# Side-chain swaps in an antibody Fv modelled against Lectin A

The starting design was an antibody Fv that sat mainly against loops of Lectin A from Photorhabdus laumondii subsp. laumondii, its heavy chain (HC) making more contact than its light chain (LC). All structures and outcomes were computed, and none was measured in an experiment.

Target sequence: MSDWSGSVPANAENGKSTGLILKQGDTISVVAHGWVKYGRDNVEWAAPDGPVPNNPQPSSIATLVAKIANKKFAIGNGVLHKTVPVDGELILLFNDVPGTFGDNSGEFQVEVIIESRYSPLK

Starting design: VH: QVQLVQSGAEVKKPGASVKVSCKAFGYNFLDYLVHWVRQAPGQGLEWVGWILPAIVKKRYAQKFQGRVTMTRDTSISTAYMELSRLRSDDTAVYYCARADPLDPTNYMDYWGQGTMVTVSS VL: DIQMTQSPSSVSASVGDRVTIACQASQSISSYLNWYQQRPGKAPQLLIYKASTLQSGVPSRFSGSGSGTDFTLTINSLQPEDFATYYCQQFISGLVTFGGGTKLEIK

Co-folded model of the target and the binder:
């Protein structure tokens, strides 16, 4: 069972708040799927890993990312057993050019599992 | 070491089109947005538009909608701006400039040398 | 639809003078304002970004300040190479607007 599941709209400039409060040292896993449109042309589509159909890019632009304490971390189609590097709420974001989210449409479907919670007193 | 090198000067008649190129050196072309900015003789800077080569996302100034097309060729790290139905008031130096697409200020840290386009009868 | 108003449009000054150039946005742009220097016959060069951060290699006699709608570029102790045209620029809605420019001329 996931600790959170929901949709991440491509037009949400501030991302999707999950309500999951993470601590540095927590371990999470994320899986994502779906299609979004990041522009007005018929060919401007992305999966969580990035643009389709044109050249898969080594860039994080137009991909699904996590944002924690205003720092961004790659998610794409998913990450497994990843250690949380900073404290904060997990926000999920389609990583597009600031100010240009208004023309985006669609959403990703995302599931998050908290595998373990870090306990510094132990 | 970062450098943007533009194509040479063009002389065109009214009604023609011009295509200016901007080749990137010393950085990953796909990590940066390319702005196009023009400057008519004795005038200030006027933004034409931008293209993000990585995802082929683009925005044009409203004044140029329907007359400008921005493209790129990722295999040669080159951005292009094509302006159609030229008029004499399109005479200007056309600059390309790069920016970090994820910086909210989108500051243009490196500029091409400029391309003079002259439109005269 | 953000308009950028620069003032003055020109200023005459001497080497060693202190000069202040203003830029006003028609609505709040937070601190998301950049300044460029353009010397005669040259491409513009980034001077200051995010209102107050000096670009690498820019002399400390340049400074920027402001937020919201009112921004200022200050040049302390003008040097001969500072006689140029200065432009402000914003990018809030994914669209760029430049100010009209301020030409700094030798007195």
């Amino acid at each position: 069972m996931s600790d959170w599941s929901g949709s991440v709209p491509a037009n949400a400039e501030n991302g999707k708040s999950t309500g999951l409060i993470l601590k540095q040292g927590d371990t999470i896993s994320v899986v994502a799927h779906g299609w979004v449109k990041y522009g007005r042309d018929n060919v401007e589509w992305a999966a969580p890993d990035g643009p389709v159909p044109n050249n898969p890019q080594p860039s994080s632009i137009a991909t699904l990312v996590a944002k924690i304490a205003n720092k961004k971390f790659a998610i794409g189609n998913g990450v497994l057993h990843k250690t949380v590097p900073v404290d904060g709420e997990l926000i999920l974001l389609f990583n597009d050019v600031p100010g240009t989210f208004g023309d985006n449409s669609g959403e990703f479907q995302v599931e998050v599992i908290i595998e373990s919670r870090y306990s510094p007193l132990k | 070491q970062v450098q943007l090198v533009q194509s040479g000067a063009e002389v065109k008649k009214p009604g023609a089109s011009v295509k200016v190129s901007c080749k990137a050196f010393g950085y990953n072309f796909l990590d940066y947005l390319v702005h196009w900015v023009r400057q008519a003789p004795g005038q200030g800077l006027e933004w034409v538009g931008w293209i993000l080569p990585a995802i082929v996302k683009k925005r044009y100034a409203q004044k140029f909608q329907g007359r400008v097309t921005m493209t790129r060729d990722t295999s040669i790290s080159t951005a292009y701006m094509e302006l159609s139905r030229l008029r004499s008031d399109d005479t200007a130096v056309y600059y390309c400039a790069r920016a970090d697409p994820l910086d909210p200020t989108n500051y243009m840290d490196y500029w091409g040398q400029g391309t003079m386009v002259t439109v005269s009868s | 639809d953000i308009q950028m108003t620069q003032s003055p449009s020109s200023v005459s000054a001497s080497v060693g003078d202190r000069v202040t150039i203003a830029c006003q946005a028609s609505q709040s742009i937070s601190s998301y304002l950049n300044w460029y220097q353009q010397r005669p016959g040259k491409a513009p060069q980034l001077l200051i970004y995010k209102a107050s951060t000096l670009q690498s290699g820019v002399p400390s006699r340049f400074s920027g300040s402001g937020s919201g709608t009112d921004f200022t570029l200050t040049i302390n102790s003008l040097q001969p190479e500072d006689f140029a045209t200065y432009y402000c620029q914003q990018f809030i809605s994914g669209l760029v607007t430049f100010g009209g420019g301020t030409k700094l001329e030798i007195k």

Residues are numbered sequentially along each chain. Those marked HC or LC belong to the binder, and all others to the target.

In CDR-H2, HC Ile55 nestled among Tyr38, Pro51, Ile61 and Ala62, HC Leu52 met Ile61, and HC Trp50 lay on Thr100. HC Lys57 and HC Arg59 formed salt bridges with Asp96 and Asp103, respectively. CDR-H3 reached Ile61 and Asn95, while LC Phe91 rested on Val97.

## The heavy-chain loops around Tyr38 and Ile61

Trial 1 combined HC p.Leu52Trp, HC p.Ile55Gly and LC p.Ser93Glu. The leucine had contacted Ile61, the isoleucine had filled the Tyr38 patch and hydrogen-bonded to Tyr38 through its backbone, and the serine had grazed Gly99. Predicted binding was greatly reduced. The tryptophan spread over Tyr38, Pro51 and Ile61, but the glycine and glutamate made only glancing contacts, and HC Arg59 lost its salt bridge. Removing the isoleucine's nonpolar bulk was a plausible cause, though not an isolated one.

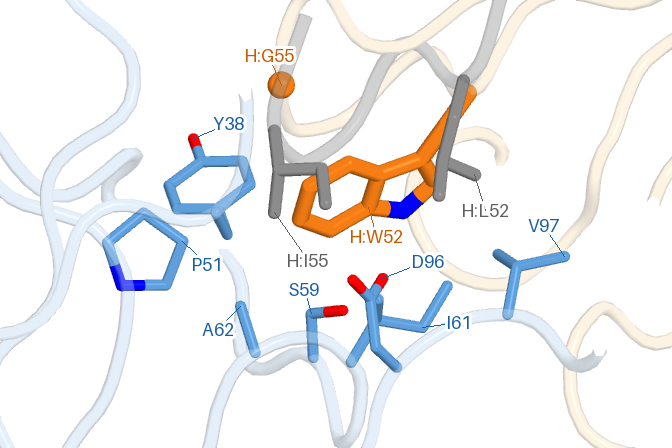
HC p.Ile55Gly and HC p.Leu52Trp near Tyr38, Pro51, Ile61 and Ala62, with old side chains gray, new ones orange and target residues blue. Dashes in these pictures mark polar contacts in a single prediction; the discussion ignores those that don't recur across predictions.

Trial 2 applied HC p.Val56Gly to a valine that only brushed Glu44. Predicted binding was essentially unchanged, and the starting design was retained. The glycine also brushed Glu44, and new polar contacts elsewhere, including a salt bridge from HC Lys58 to Asp41, brought no evident benefit. The valine side chain appeared dispensable.

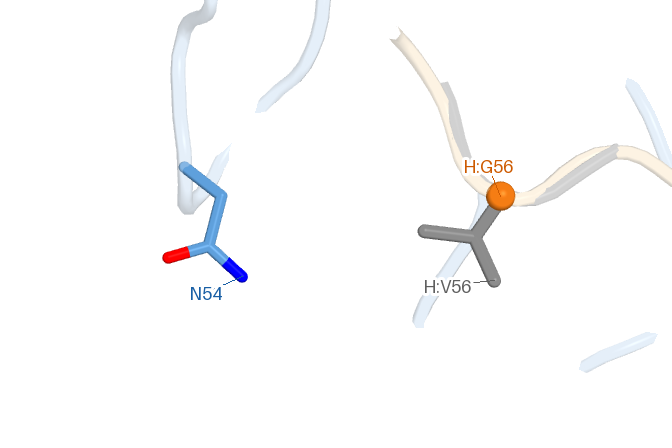
HC p.Val56Gly, shown with target Asn54.

Trial 3 introduced HC p.Leu30Asn, HC p.Ala54Val and HC p.Leu102Asp. The first two positions had lightly touched the Gln57 loop, whereas HC Leu102 had lain against Ile61 and Asn95. The calculation disfavored the set. The asparagine made no lasting contact and the valine little, while the aspartate hydrogen-bonded to Ser60 and Asn95 and paired with Lys72. These bonds may not have repaid the cost of desolvating a charge and losing leucine's packing, although the other swaps could have contributed.

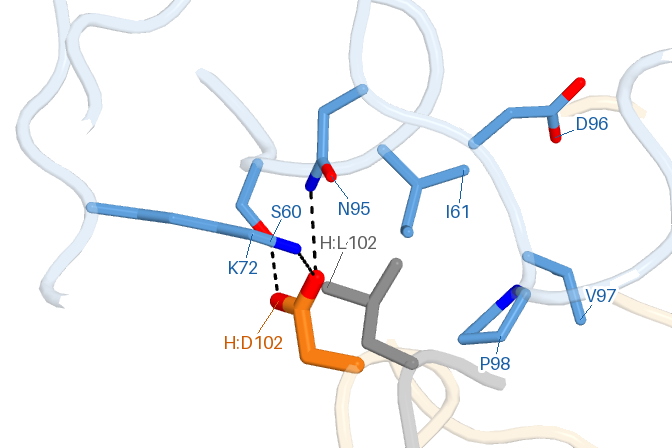
HC p.Leu102Asp among target Ser60, Ile61, Lys72 and Asn95.

In trial 4, HC p.Pro101Ala replaced a proline that pressed against Ile61. Predicted binding was slightly improved, making this the best design so far. The alanine only skimmed Ile61, Val97 and Pro98, but HC Leu30 settled on Gln57 and HC Asp31 hydrogen-bonded to Ser59. A smaller, less constrained residue may have let CDR-H1 seat more closely.

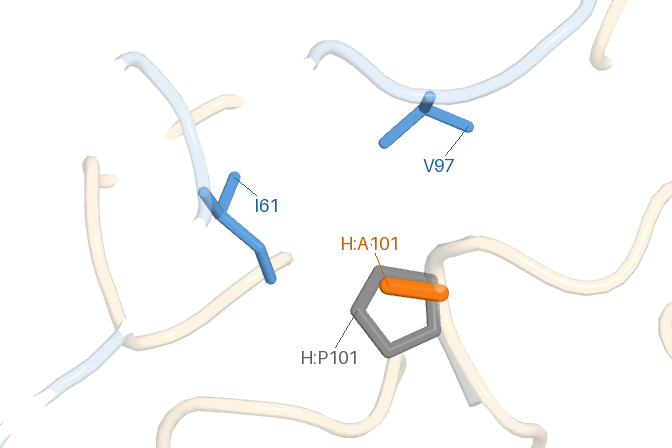
HC p.Pro101Ala beside target Ile61 and Val97.

Trial 5 added HC p.Ile55Tyr, HC p.Pro104Leu and LC p.Gly94Asn to that design. The isoleucine had occupied the Tyr38 patch, the proline had rested on Pro98, and the glycine had skirted Pro98 through Thr100. This variant was strongly disfavored by the calculation. The tyrosine kept the patch and bonded to Asp96, the leucine kept Pro98, and the asparagine engaged Thr100 and the Gly99 backbone. However, HC Arg59 now lay near the like-charged Arg40. The larger side chains may together have strained the fit.

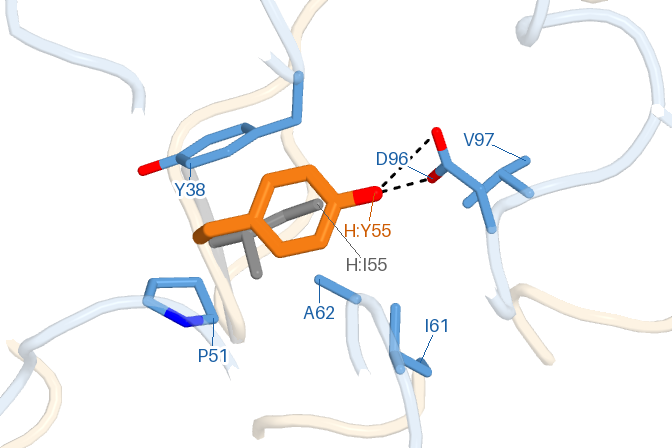
HC p.Ile55Tyr with target Tyr38, Pro51, Ile61, Ala62 and Asp96.

## The CDR1 loops at the rim

Trial 6 tested HC p.Leu30Asn alone, at a leucine that by then contacted Asn55, Gln57 and Ser59. Predicted binding stayed about level, and the swap was not kept. The asparagine hydrogen-bonded to Asn55 and the Gln57 backbone, suggesting that this polar edge accepted hydrogen bonds and packing about equally.

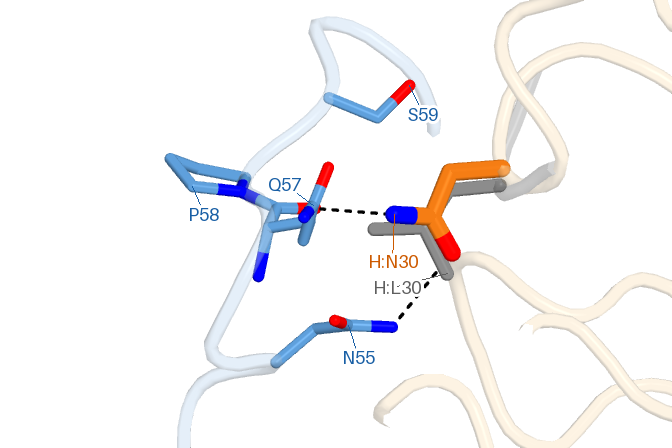
HC p.Leu30Asn against target Asn55, Gln57, Pro58 and Ser59.

Trial 7, LC p.Ser30Gly, altered a serine with no persistent target contact. The calculation showed no preference, so the serine stayed. The glycine was likewise out of contact. Elsewhere, HC Leu102 left Asn95 and LC Phe91 left Val97, as had also happened in trial 5, so those losses alone probably did not explain that earlier decline.

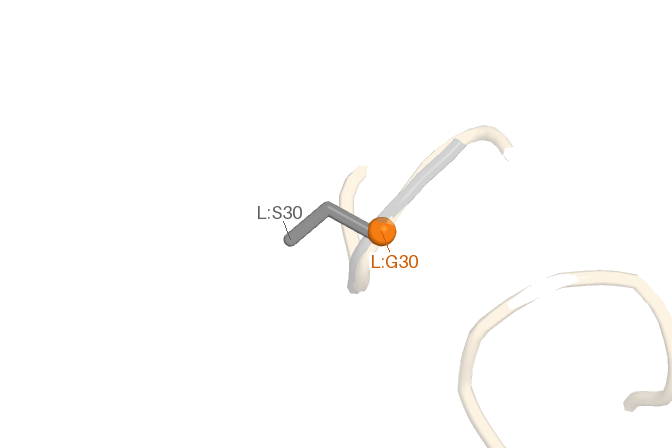
LC p.Ser30Gly, with the old binder laid onto the new pose and no target residue near enough to draw.

## The Val97–Thr100 loop and the adjoining surface

Trial 8 brought together HC p.Val56Gly, LC p.Ser31Thr and LC p.Phe91Tyr. The valine had grazed Glu44, the serine had lacked a stable partner, and the phenylalanine had leaned on Val97. Predicted binding was improved, and all three swaps were carried forward. The tyrosine hydrogen-bonded to the Pro98 backbone, while the other two positions gained no contacts. HC Trp50 also closed onto Val97, and HC Lys57 onto Thr100. A hydroxyl able to reach a backbone carbonyl offered the likeliest explanation, but it was never tested alone.

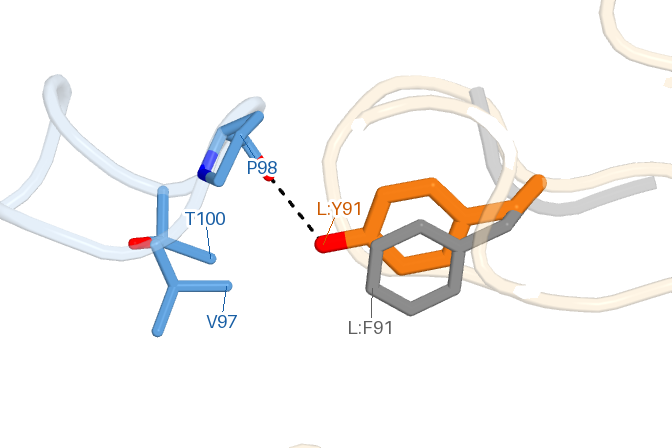
LC p.Phe91Tyr beside target Val97, Pro98 and Thr100.

Trial 9 made LC p.Ser93Thr where the serine just reached Gly99. Predicted binding hardly moved, and the swap was dropped. Threonine touched Gly99 equally faintly, its extra methyl group apparently finding nothing to fill.

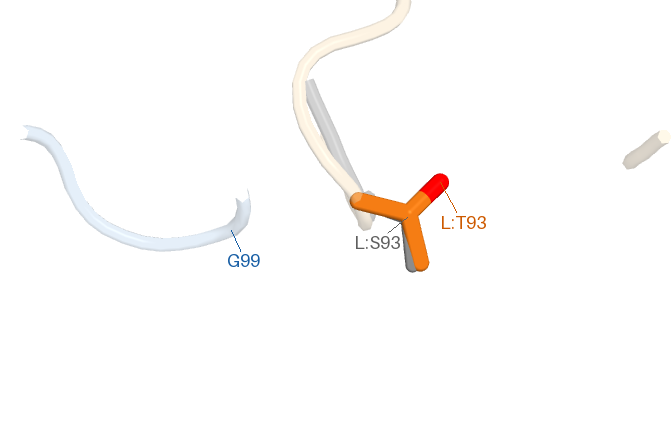
LC p.Ser93Thr near target Gly99.

Trial 10 comprised HC p.Val34Ile, HC p.Leu52Ala and HC p.Thr105Gly. Of the old residues, only the leucine had engaged the target, at Ile61. The set was neither favored nor disfavored by the calculation and was not adopted. The alanine merely brushed Val97, the other two stayed clear, and HC Asp31 lost its bond to Ser59. New contacts, including HC Leu33 against Val97, may have compensated.

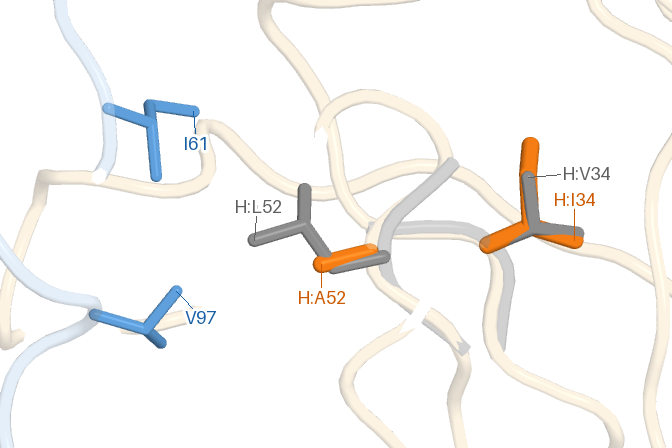
HC p.Leu52Ala and HC p.Val34Ile with target Ile61 and Val97.

Trial 11 returned to the serine bordering Gly99 with LC p.Ser93Asn. Predicted binding was about the same, and the best design so far stood. The amide apparently found no partner, as the contact with Gly99 remained marginal.

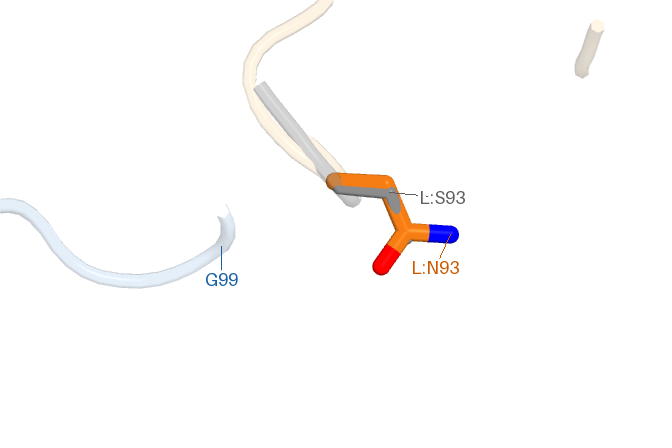
LC p.Ser93Asn near target Gly99.

In trial 12, HC p.Ala54Val enlarged an alanine that had come to rest on Ile61. The calculation was indifferent, and alanine was retained. The valine reached both Pro56 and Ile61, but HC Ile55 lost its own contact with Ile61, so packing seemed to be redistributed without a net gain. Together with trial 6, this pointed to the aspartate as the likely liability in trial 3, albeit in a different background.

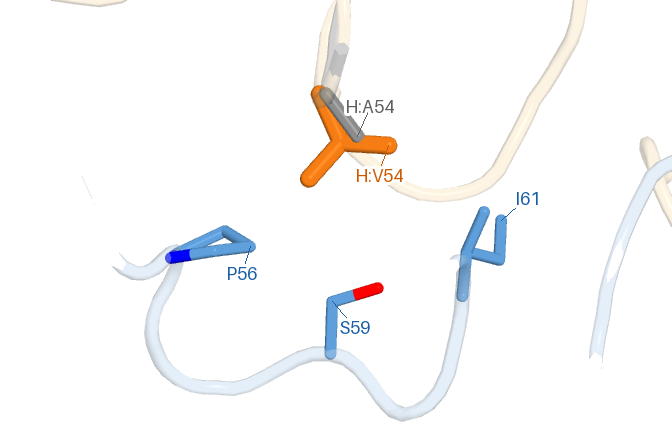
HC p.Ala54Val with target Pro56, Ser59 and Ile61.

## The CDR3 loops and the periphery

Trial 13 joined two reversions, HC p.Ala101Pro and LC p.Thr31Ser, with LC p.Leu95Pro. The alanine had skimmed Ile61, Val97 and Pro98, and neither LC residue had held a target contact. Predicted binding was sharply reduced. HC Pro101 regained Ile61 and the LC positions remained uninvolved, but HC Asp31 lost Ser59, HC Trp50 lost Val97 and HC Ala54 lost Ile61. Because the HC position had only a slight effect in trial 4, the new LC proline may have added a penalty by distorting CDR-L3.

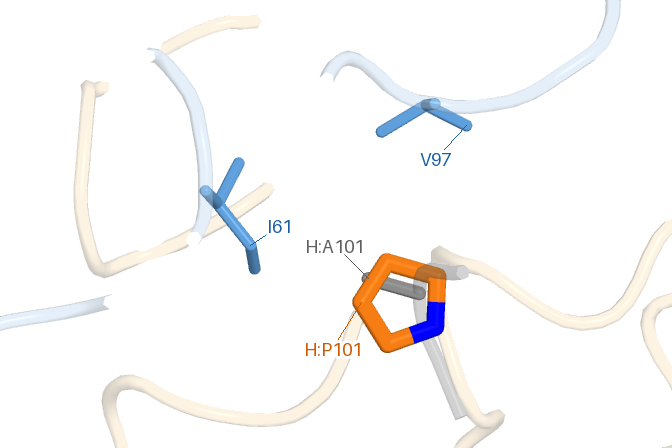
HC p.Ala101Pro beside target Ile61 and Val97.

Trial 14, HC p.Asp103Met, replaced an aspartate at the fringe of Pro98. No appreciable change in predicted binding followed, and the swap was set aside. The methionine was just as peripheral, suggesting that charge mattered little there.

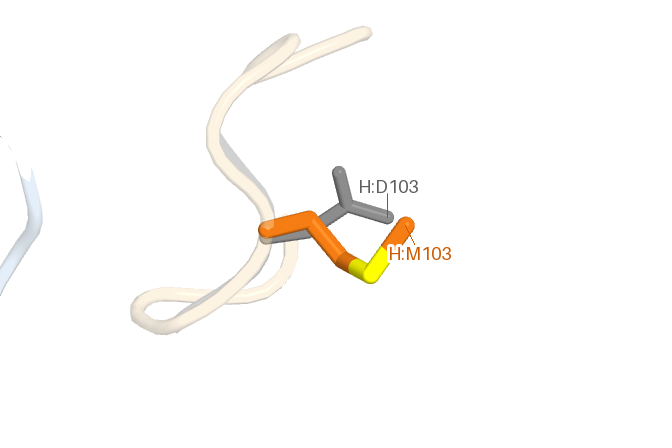
HC p.Asp103Met, with no target residue close enough to be drawn.

Trial 15 combined HC p.Asn28Thr, LC p.Ile92His and LC p.Leu95Lys. The asparagine had hydrogen-bonded to the Pro58 backbone, while both LC residues had lacked lasting contacts. The calculation slightly favored this variant, which became the best design so far. None of the new residues steadily touched the target and the Pro58 bond was gone, so the contacts did not explain the gain.

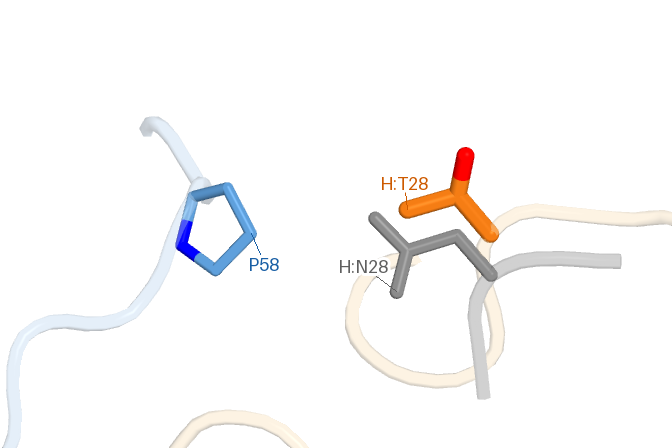
HC p.Asn28Thr near target Pro58.

Trial 16 repeated LC p.Ser93Asn in this new background, where the serine still grazed Gly99. Predicted binding was effectively unchanged, and serine was kept. Although neighboring LC Gly94 gained a backbone hydrogen bond with Gly99, the asparagine itself scarcely reached it, again suggesting a position with little to contribute.

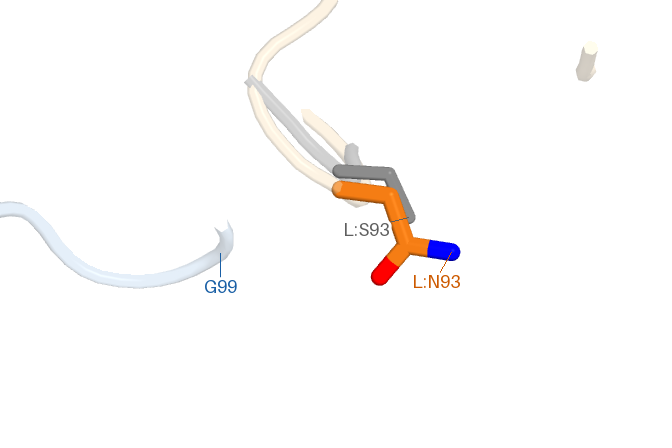
LC p.Ser93Asn alongside target Gly99.

## The interface as a whole

The best design overall came from trial 15. It carried HC p.Asn28Thr, HC p.Val56Gly, HC p.Pro101Ala, LC p.Ser31Thr, LC p.Phe91Tyr, LC p.Ile92His and LC p.Leu95Lys. Its predicted binding was greatly improved over the start, and its interface was modelled with confidence.

Final design: VH: QVQLVQSGAEVKKPGASVKVSCKAFGYTFLDYLVHWVRQAPGQGLEWVGWILPAIGKKRYAQKFQGRVTMTRDTSISTAYMELSRLRSDDTAVYYCARADALDPTNYMDYWGQGTMVTVSS VL: DIQMTQSPSSVSASVGDRVTIACQASQSISTYLNWYQQRPGKAPQLLIYKASTLQSGVPSRFSGSGSGTDFTLTINSLQPEDFATYYCQQYHSGKVTFGGGTKLEIK

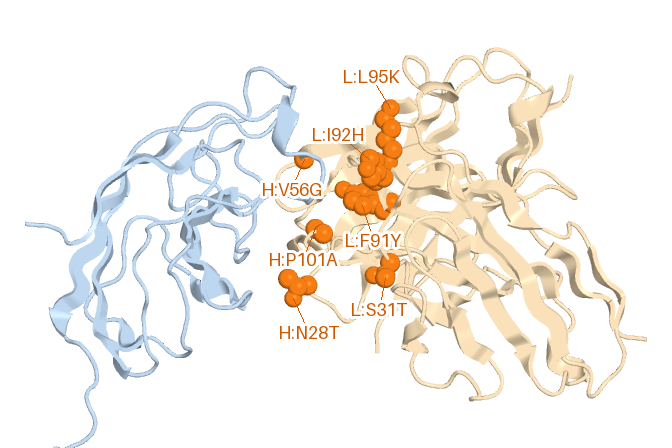
The whole final complex, with the target pale blue, the binder pale orange and side chains that differ from the start as orange spheres.

The predictions favored a nonpolar center: HC Ile55 against Tyr38, Ile61 and Ala62, HC Leu102 against Ile61 and Asn95, HC Trp50 across Val97 and Thr100, and HC Pro104 on Pro98. Beside it, the positive HC Lys57 and HC Arg59, which were never varied, paired with Asp96 and Asp103, and HC Asp31 bonded to Ser59. The calculation slightly preferred alanine to proline at HC 101 and probably favored a hydrogen-bonding aromatic at LC 91. It tolerated the alternatives tried singly at HC 30, HC 54, HC 56, HC 103, LC 30 and LC 93.

The changes to avoid, each seen only in combination, were glycine or tyrosine at HC 55, aspartate at HC 102 and proline at LC 95. Overall, the predictions favored keeping well-fitted aliphatic side chains around Ile61 over exchanging them for additional polar bonds.